The binder covers a stretch of β-strands and neighbouring loops on the YchJ-like middle NTF2-like domain-containing protein from Oxalobacter. All structures and binding effects here come from modelling, and none has been tested experimentally.

Target sequence: MSKTEQKACPCGNPSYADCCQPYLEGKARPPDAVSLMRSRYTAYVLENEEYLRLTWAEENRPSGVIIEKKQPTKWIGLKILRDQEHEDRATVEFIASYKVNGRMQKLHEISRFVKEGSEWVYFDGTYF

Starting binder, a 63-residue minibinder: QRRRRSPEERYQQALAIIREERGDDPEIEEELRKIYEKNPAAFSQSGVIYHQIIFFLLYQFPQ

Computed backbone of the complex, before any changes:
């Protein structure tokens, strides 16, 4: 199938077409917080600001710029350390590696996710 | 379980990071203050936005 022959997903899974692509294209919603978090990471990689806004809890959604295009970030990888999900709340702890101005950096965040209706959205994070 | 930090706490953390990397540099510290005062909420919206602010100053702000 063409989906299984395509490039790896930016989030680290083997196939973009079988992982994040349906979510970013609006063909399906992530069924859990980990899938949502992976898809939001991929949205940062692909500079899909609309997806980031759509999947941000309304009460916490940024009013300004989410993707800084004048100083692009080169995302290198994502490592999920742990996750917990109970009913309509979840956390995912991860390390995202990236470059800015040629220098390697790491973001270590524990992200909280909640359901708005039946859909998982990003609520906020604790980061180092 | 970690407690969420306020925008002010994030600003102080960013200032400490910059001082550790650049020492006492009033010009970079004033620029951080200007960014914070224009949009304090940006410091607590997400880790990506917070890191973009810090590392722009550390690696792209003129010395």
């Amino acid at each position: 199938m063409s989906k299984t022959e395509q490039k790896a997903c930016p989030c680290g899974n083997p196939s973009y077409a079988d992982c994040c692509q349906p979510y970013l294209e609006g063909k399906a919603r992530p069924p859990d917080a980990v899938s949502l978090m992976r898809s939001r990471y991929t949205a940062y990689v692909l500079e899909n600001e609309e997806y980031l806004r759509l999947t941000w809890a309304e009460e916490n959604r940024p009013s300004g710029v989410i993707i800084e295009k004048k100083q692009p970030t080169k995302w290198i990888g994502l490592k999920i350390l742990r996750d917990q999900e109970h009913e309509d709340r979840a956390t995912v702890e991860f390390i995202a590696s990236y470059k800015v101005n040629g220098r390697m950096q790491k973001l270590h965040e524990i992200s909280r996710f909640v359901k708005e209706g039946s859909e998982w959205v990003y609520f906020d994070g604790t980061y180092f | 379980q970690r407690r969420r930090r306020s925008p002010e706490e994030r600003y102080q953390q960013a200032l400490a990071i910059i001082r550790e990397e650049r020492g006492d540099d009033p010009e970079i510290e004033e620029e951080l203050r200007k960014i914070y005062e224009k949009n304090p909420a940006a410091f607590s919206q997400s880790g990506v936005i917070y890191h973009q602010i810090i590392f722009f100053l550390l690696y792209q702000f003129p010395q």

The binder's fourth helix lies against target Y44, W75, Y98 and L107, while its N-terminal region meets the end of the target chain, from D124 to F128. Each design is made from and compared with the template, the best sequence so far. All replacements are in the binder.

## Design 1: R10M, G47L, F55I

Binder R10 rests against target Y127 and hydrogen-bonds to its backbone, G47 makes a backbone hydrogen bond to target E109, and F55 touches target Q105. Replacing all three gives a predicted loss. The model finds no reliable placement for the binder, and no single replacement can be blamed.

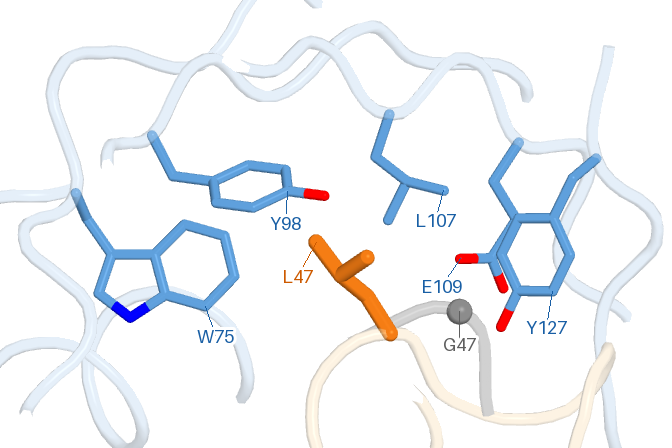
G47L near target L107, E109 and Y127, with the old side chain gray, the new one orange and target residues blue. Only one of the repeated predictions is pictured each time, with dashes for its possible hydrogen bonds; some don't hold up in repeat predictions, and the text doesn't count them.

## Design 2: Q45F

Binder Q45, in the third helix, touches target P62. Phenylalanine here brings a predicted loss and leaves the binding mode uncertain. The site may suit a smaller or more polar side chain.

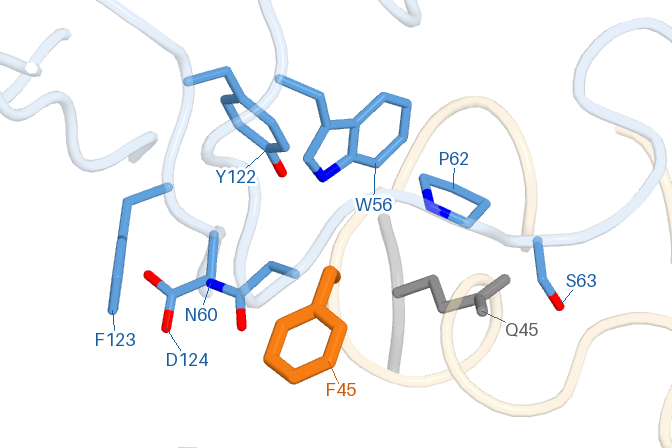
Q45F with target W56, N60, P62 and D124.

## Design 3: N39D, F55N

Binder N39 sits in a loop without a lasting target contact, and F55 lies against target Q105. The pair yields a large predicted gain and becomes the template. D39 grazes target S63 and N55 meets target V100, while binder Q52 and F56 pick up target I67 and K70. Removing the bulky ring may let the fourth helix settle against this loop, though either replacement could be responsible.

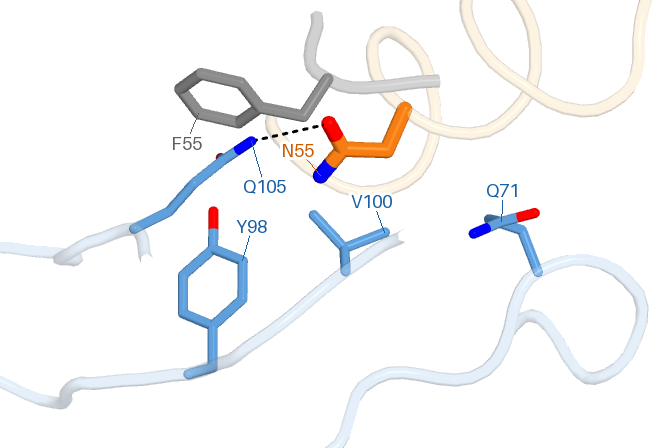
F55N with target Q71, Y98, V100 and Q105.

## Design 4: D39H, Q52F

Binder D39 only brushes target S63. Binder Q52 touches target I67 and E68 and hydrogen-bonds to the backbone of I66 and E68. A large predicted loss follows, with no dependable model of the complex. Phenylalanine cannot make those side-chain hydrogen bonds, but histidine may also contribute.

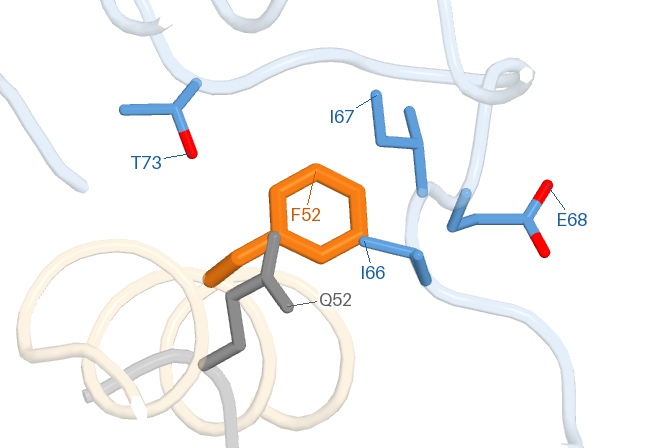
Q52F with target I66, I67, E68 and T73.

## Design 5: V48F

Binder V48, early in the fourth helix, contacts target Y44 and W75. The outcome is a predicted gain, and F48 enters the template. The ring keeps both partners and reaches target M37, Y41, F94, A96 and L107, probably filling a hydrophobic pocket that valine leaves partly empty. Binder N55 also gains a hydrogen bond to the backbone of target Q71.

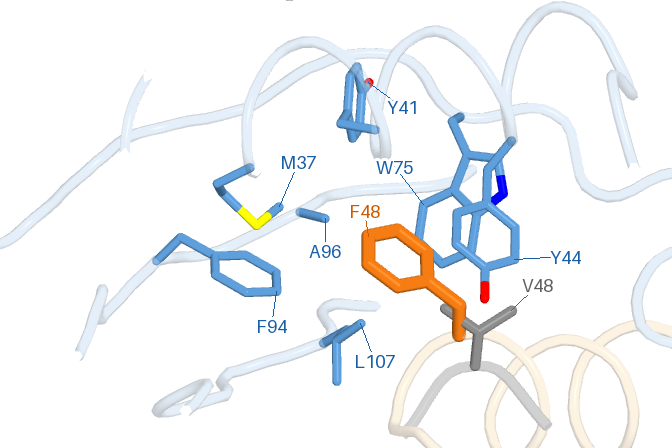
V48F among target M37, Y41, Y44, W75, F94, A96 and L107.

## Design 6: Q52K

Binder Q52 now touches target E68 and hydrogen-bonds to the backbone of I66. Lysine produces a large predicted loss. It keeps the E68 contact and bonds instead to target T73 and the backbone of Q71, both of which binder N55 gives up. Lysine may be displacing its neighbour, or its charge may be costly to bury, so new hydrogen bonds need not mean a better interface.

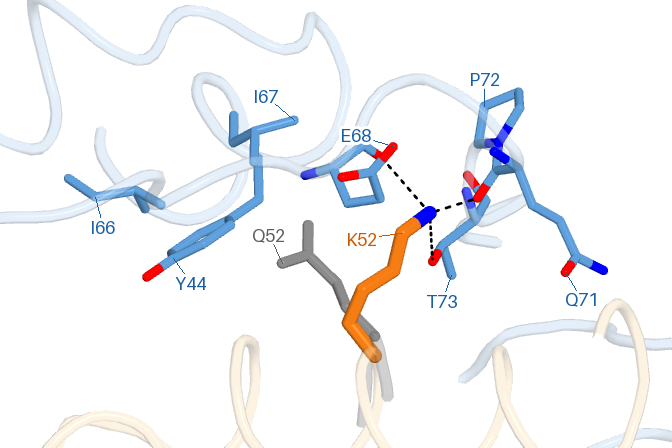
Q52K with target I66, E68, Q71 and T73.

## Design 7: Q45N, F48I, Q52M

Binder Q45 touches target P62, F48 fills the pocket around target Y44 and W75, and Q52 lies by target I66 and E68. Together the replacements give a predicted gain, and all three carry forward.

N45 touches target D124 and makes backbone hydrogen bonds to Y122 and G125. I48 retains only target Y44, W75 and L107, but M52 now also lies against Y44 and W75, and its backbone bonds to target Q71. The two hydrophobic side chains plausibly share the aromatic patch, although the credit cannot be divided among the replacements.

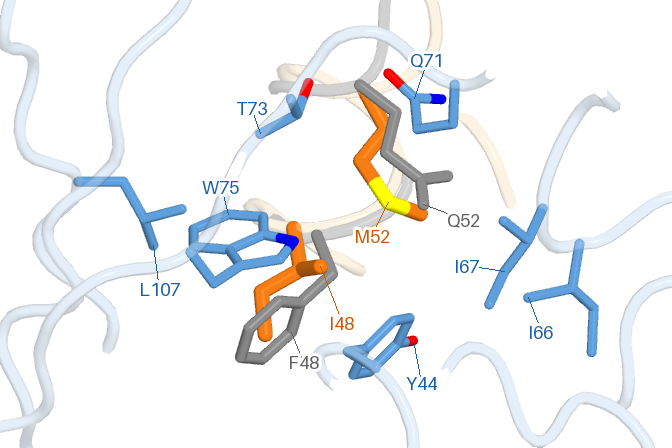
F48I and Q52M with target Y44, Q71, W75 and L107.

## Design 8: R10Y, G47A

Binder R10 lies along target Y127, hydrogen-bonding to its side chain and backbone, and the backbone of G47 bonds to target E109. The predicted loss is large, and the binder has no trustworthy position. Losing arginine's hydrogen bonds or crowding position 47 could each explain it.

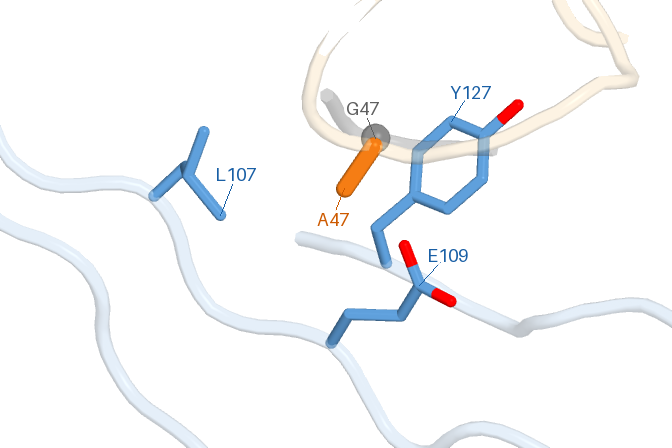
G47A with target L107, E109 and Y127.

## Design 9: R10F, K38D

Binder R10 holds target Y127 as before, while K38, in the second helix, skims target S63 and G64. This design shows a predicted loss. F10 still touches Y127 but cannot supply arginine's hydrogen bonds. D38 stays at the fringe of S63, and binder D39 loses its bond to that residue's backbone. Either missing polar interaction may matter.

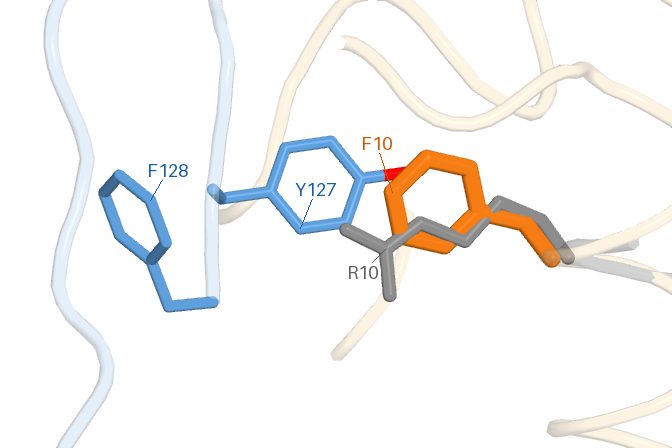
R10F beside target Y127 and F128.

## Design 10: R4L, I48F, F56I

Binder R4 forms a salt bridge with target D124 and touches T126. I48 contacts target Y44, W75 and L107, and F56 meets target E68. The combination leads to a large predicted loss.

L4 gives up the salt bridge and only grazes target G125, while I56 keeps E68. F48 regains its deep pocket contacts, but binder M52 loses target Y44 and its bond to Q71. Phenylalanine helps on its own in design 5, so the likelier causes are the missing salt bridge or competition between F48 and M52.

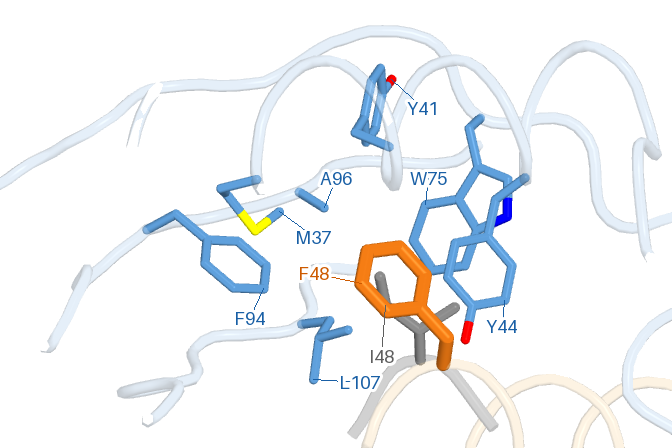
I48F among target M37, Y41, Y44, W75, F94, A96 and L107.

## Design 11: G47A

Binder G47, at the start of the fourth helix, bonds through its backbone to target E109. One added methyl group causes a large predicted loss. A47 keeps the bond and presses against target L107, E109 and Y127, but binder M52 loses target Q71 and N55 loses its hydrogen bond to T73. The methyl probably wedges the helix out of position, which could also account for designs 1 and 8.

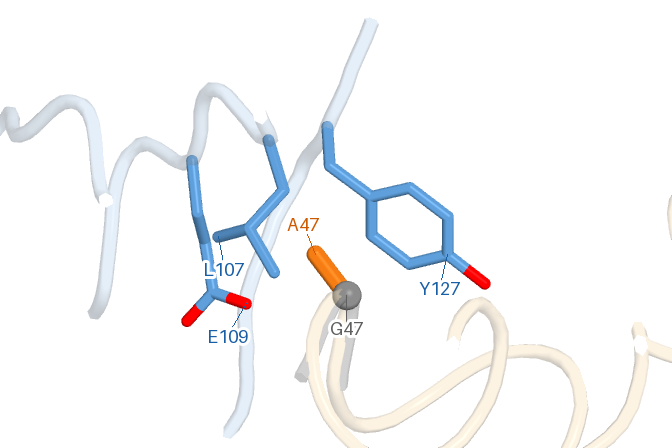
G47A against target L107, E109 and Y127.

## Design 12: K38S, F56M

Binder K38 lightly contacts target S63 and G64, and F56 rests on target E68. Changing both results in a large predicted loss. The modelled placement is unreliable, and the modest original contacts do not explain so large an effect.

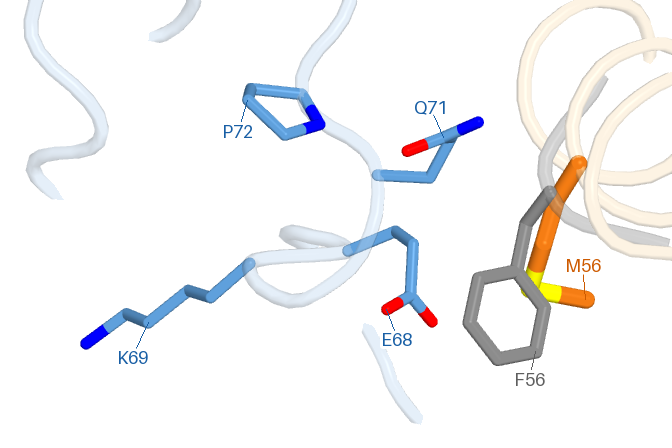
F56M with target E68, K69, Q71 and P72.

## Design 13: K38I, N45R, I48L

Binder K38 borders target S63 and G64, N45 makes backbone bonds to target Y122 and G125, and I48 sits against target Y44, W75 and L107. The prediction is a large loss, with the binder's position unresolved. Arginine may be too long for this close approach to the target's strand, but the other replacements remain possible causes.

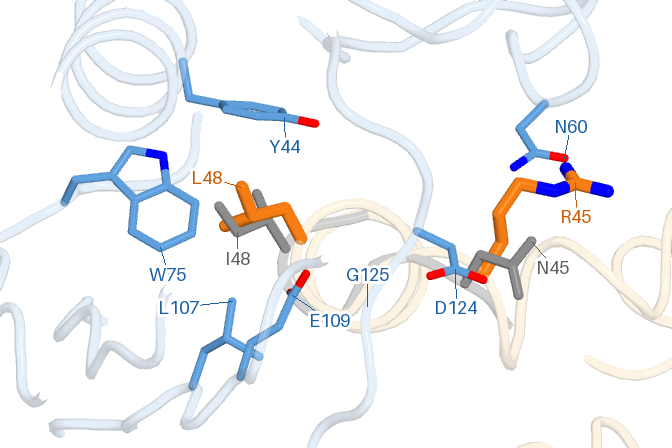
N45R and I48L with target Y44, W75, L107, D124 and G125.

## Design 14: E21P

Binder E21, in the first helix, has no persistent target contact. Proline gives a predicted loss. It makes no lasting contact either, yet binder Y59 loses target V100 and N101, and Q60 loses target K70. Proline lacks the backbone NH that helices rely on, so it may distort the fold and shift distant contacts.

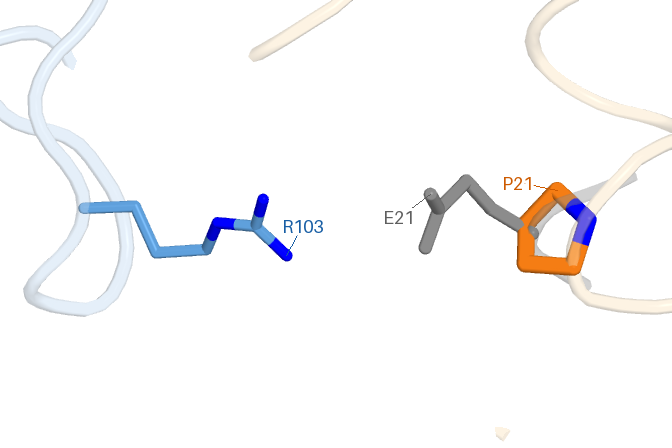
E21P shown with target R103.

## Design 15: Y59L

Binder Y59, late in the fourth helix, spans target P72, V100 and N101. With leucine comes a predicted loss. L59 keeps P72 and N101 but misses V100, and binder Q60 loses target K70 and P72. The larger ring seems better able to bridge these surfaces.

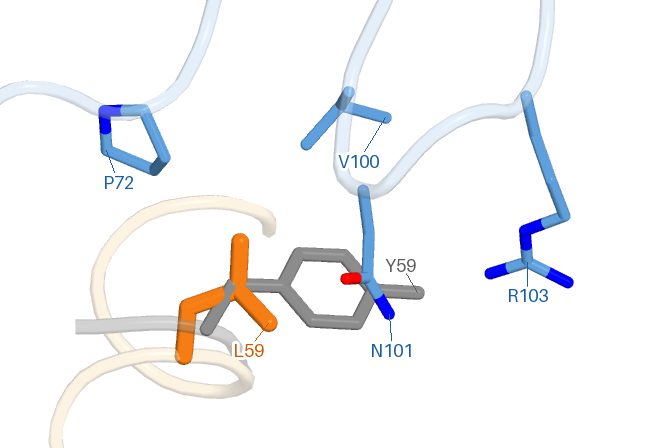
Y59L with target P72, V100 and N101.

## Design 16: N55H, Y59M

Binder N55 hydrogen-bonds to target T73 and touches Y98 and V100, while Y59 covers target P72, V100 and N101. A large loss is predicted, and no credible complex emerges. Histidine may crowd a site that fits asparagine, and methionine lacks tyrosine's broad ring, but their effects are not separated.

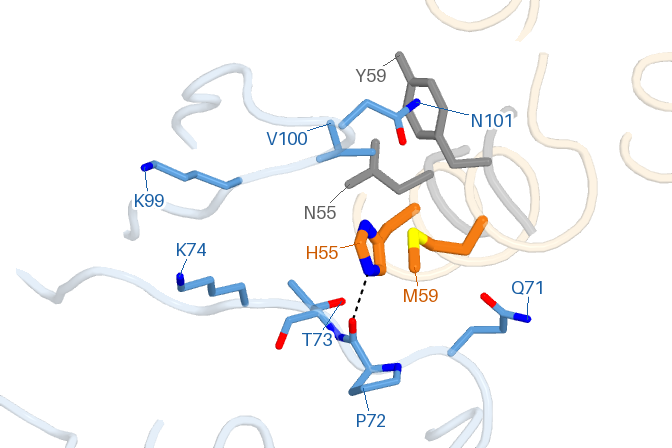
N55H and Y59M with target P72, T73, V100 and N101.

## Design 17: R2W, D39S

Binder R2, in the N-terminal loop, touches target F128, and D39 hydrogen-bonds to the backbone of target S63. These replacements bring a large predicted loss. The binder adopts a different pose, with W2 against another patch that includes target R89, T91, R112, V114 and F123, and S39 without a lasting contact. Tryptophan may favor a competing site, or losing aspartate may loosen the original arrangement.

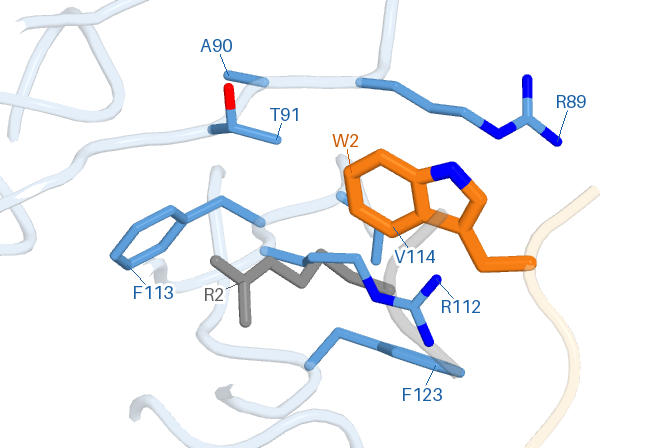
R2W with target R89, T91, R112, V114 and F123, with the old binder laid onto the new pose.

## Design 18: R2P, F43M

Binder R2 contacts target F128, and F43, in the third helix, is only just in touch with target Y127. The result is a predicted gain, and both replacements are kept. P2 nestles against target I110, T126, Y127 and F128, and the backbone of M43 hydrogen-bonds to Y127. Proline may stiffen the loop while offering a compact nonpolar surface, and methionine may allow a closer approach, but neither is tested alone.

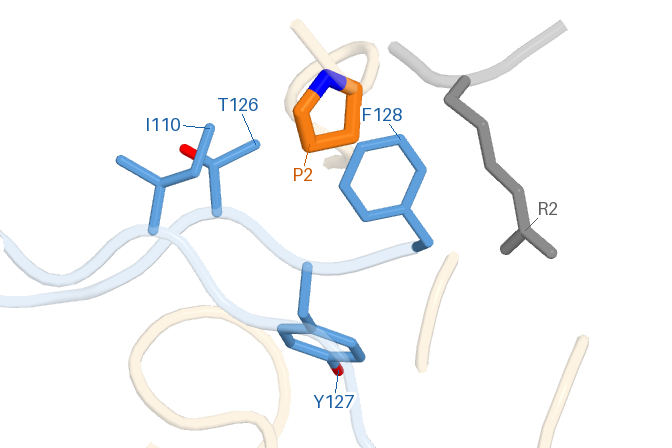
R2P with target I110, T126, Y127 and F128.

## What the target wants

Design 18 is the best overall, a large predicted gain over the start. It carries R2P, N39D, F43M, Q45N, V48I, Q52M and F55N.

Final sequence: QPRRRSPEERYQQALAIIREERGDDPEIEEELRKIYEKDPAAMSNSGIIYHMIINFLLYQFPQ

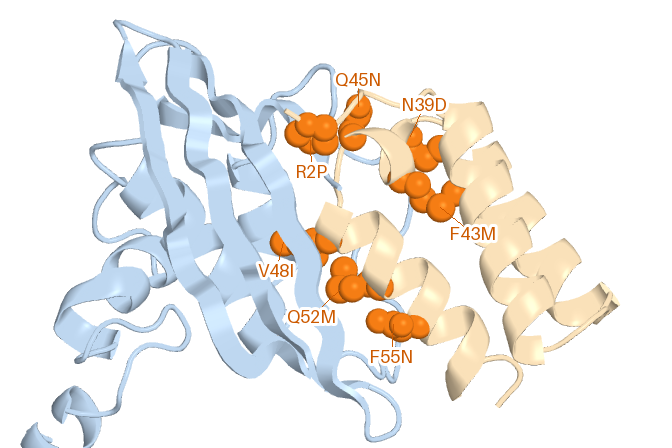
The final complex, with the target pale blue, the binder pale orange and side chains that differ from the start as orange spheres.

The predictions favor a fourth helix seated close to the target, with glycine at binder position 47 and hydrophobic side chains at 48 and 52 covering target Y44 and W75. Phenylalanine at 48 improves on valine, but the best design pairs isoleucine with M52. Further along, binder H51 hydrogen-bonds to target Y98, small polar N55 bonds to target T73, and aromatic Y59 spans target P72, V100 and N101.

At the end of the target chain, the favored binder keeps R4 for the salt bridge to target D124 and R10 for hydrogen bonds to target Y127. Compact P2 and N45 fit alongside, M43 adds a backbone bond, and D39 reaches the separate loop at target S63. Support for these choices comes from combined replacements, so their individual worth is less certain.

Single replacements argue against even a methyl group at binder position 47, lysine at 52, phenylalanine at 45, leucine at 59 and proline at 21. Tryptophan at 2 also calls for caution, since it accompanies a change of pose. Extra contacts appear to help only when the rest of the modelled interface stays seated.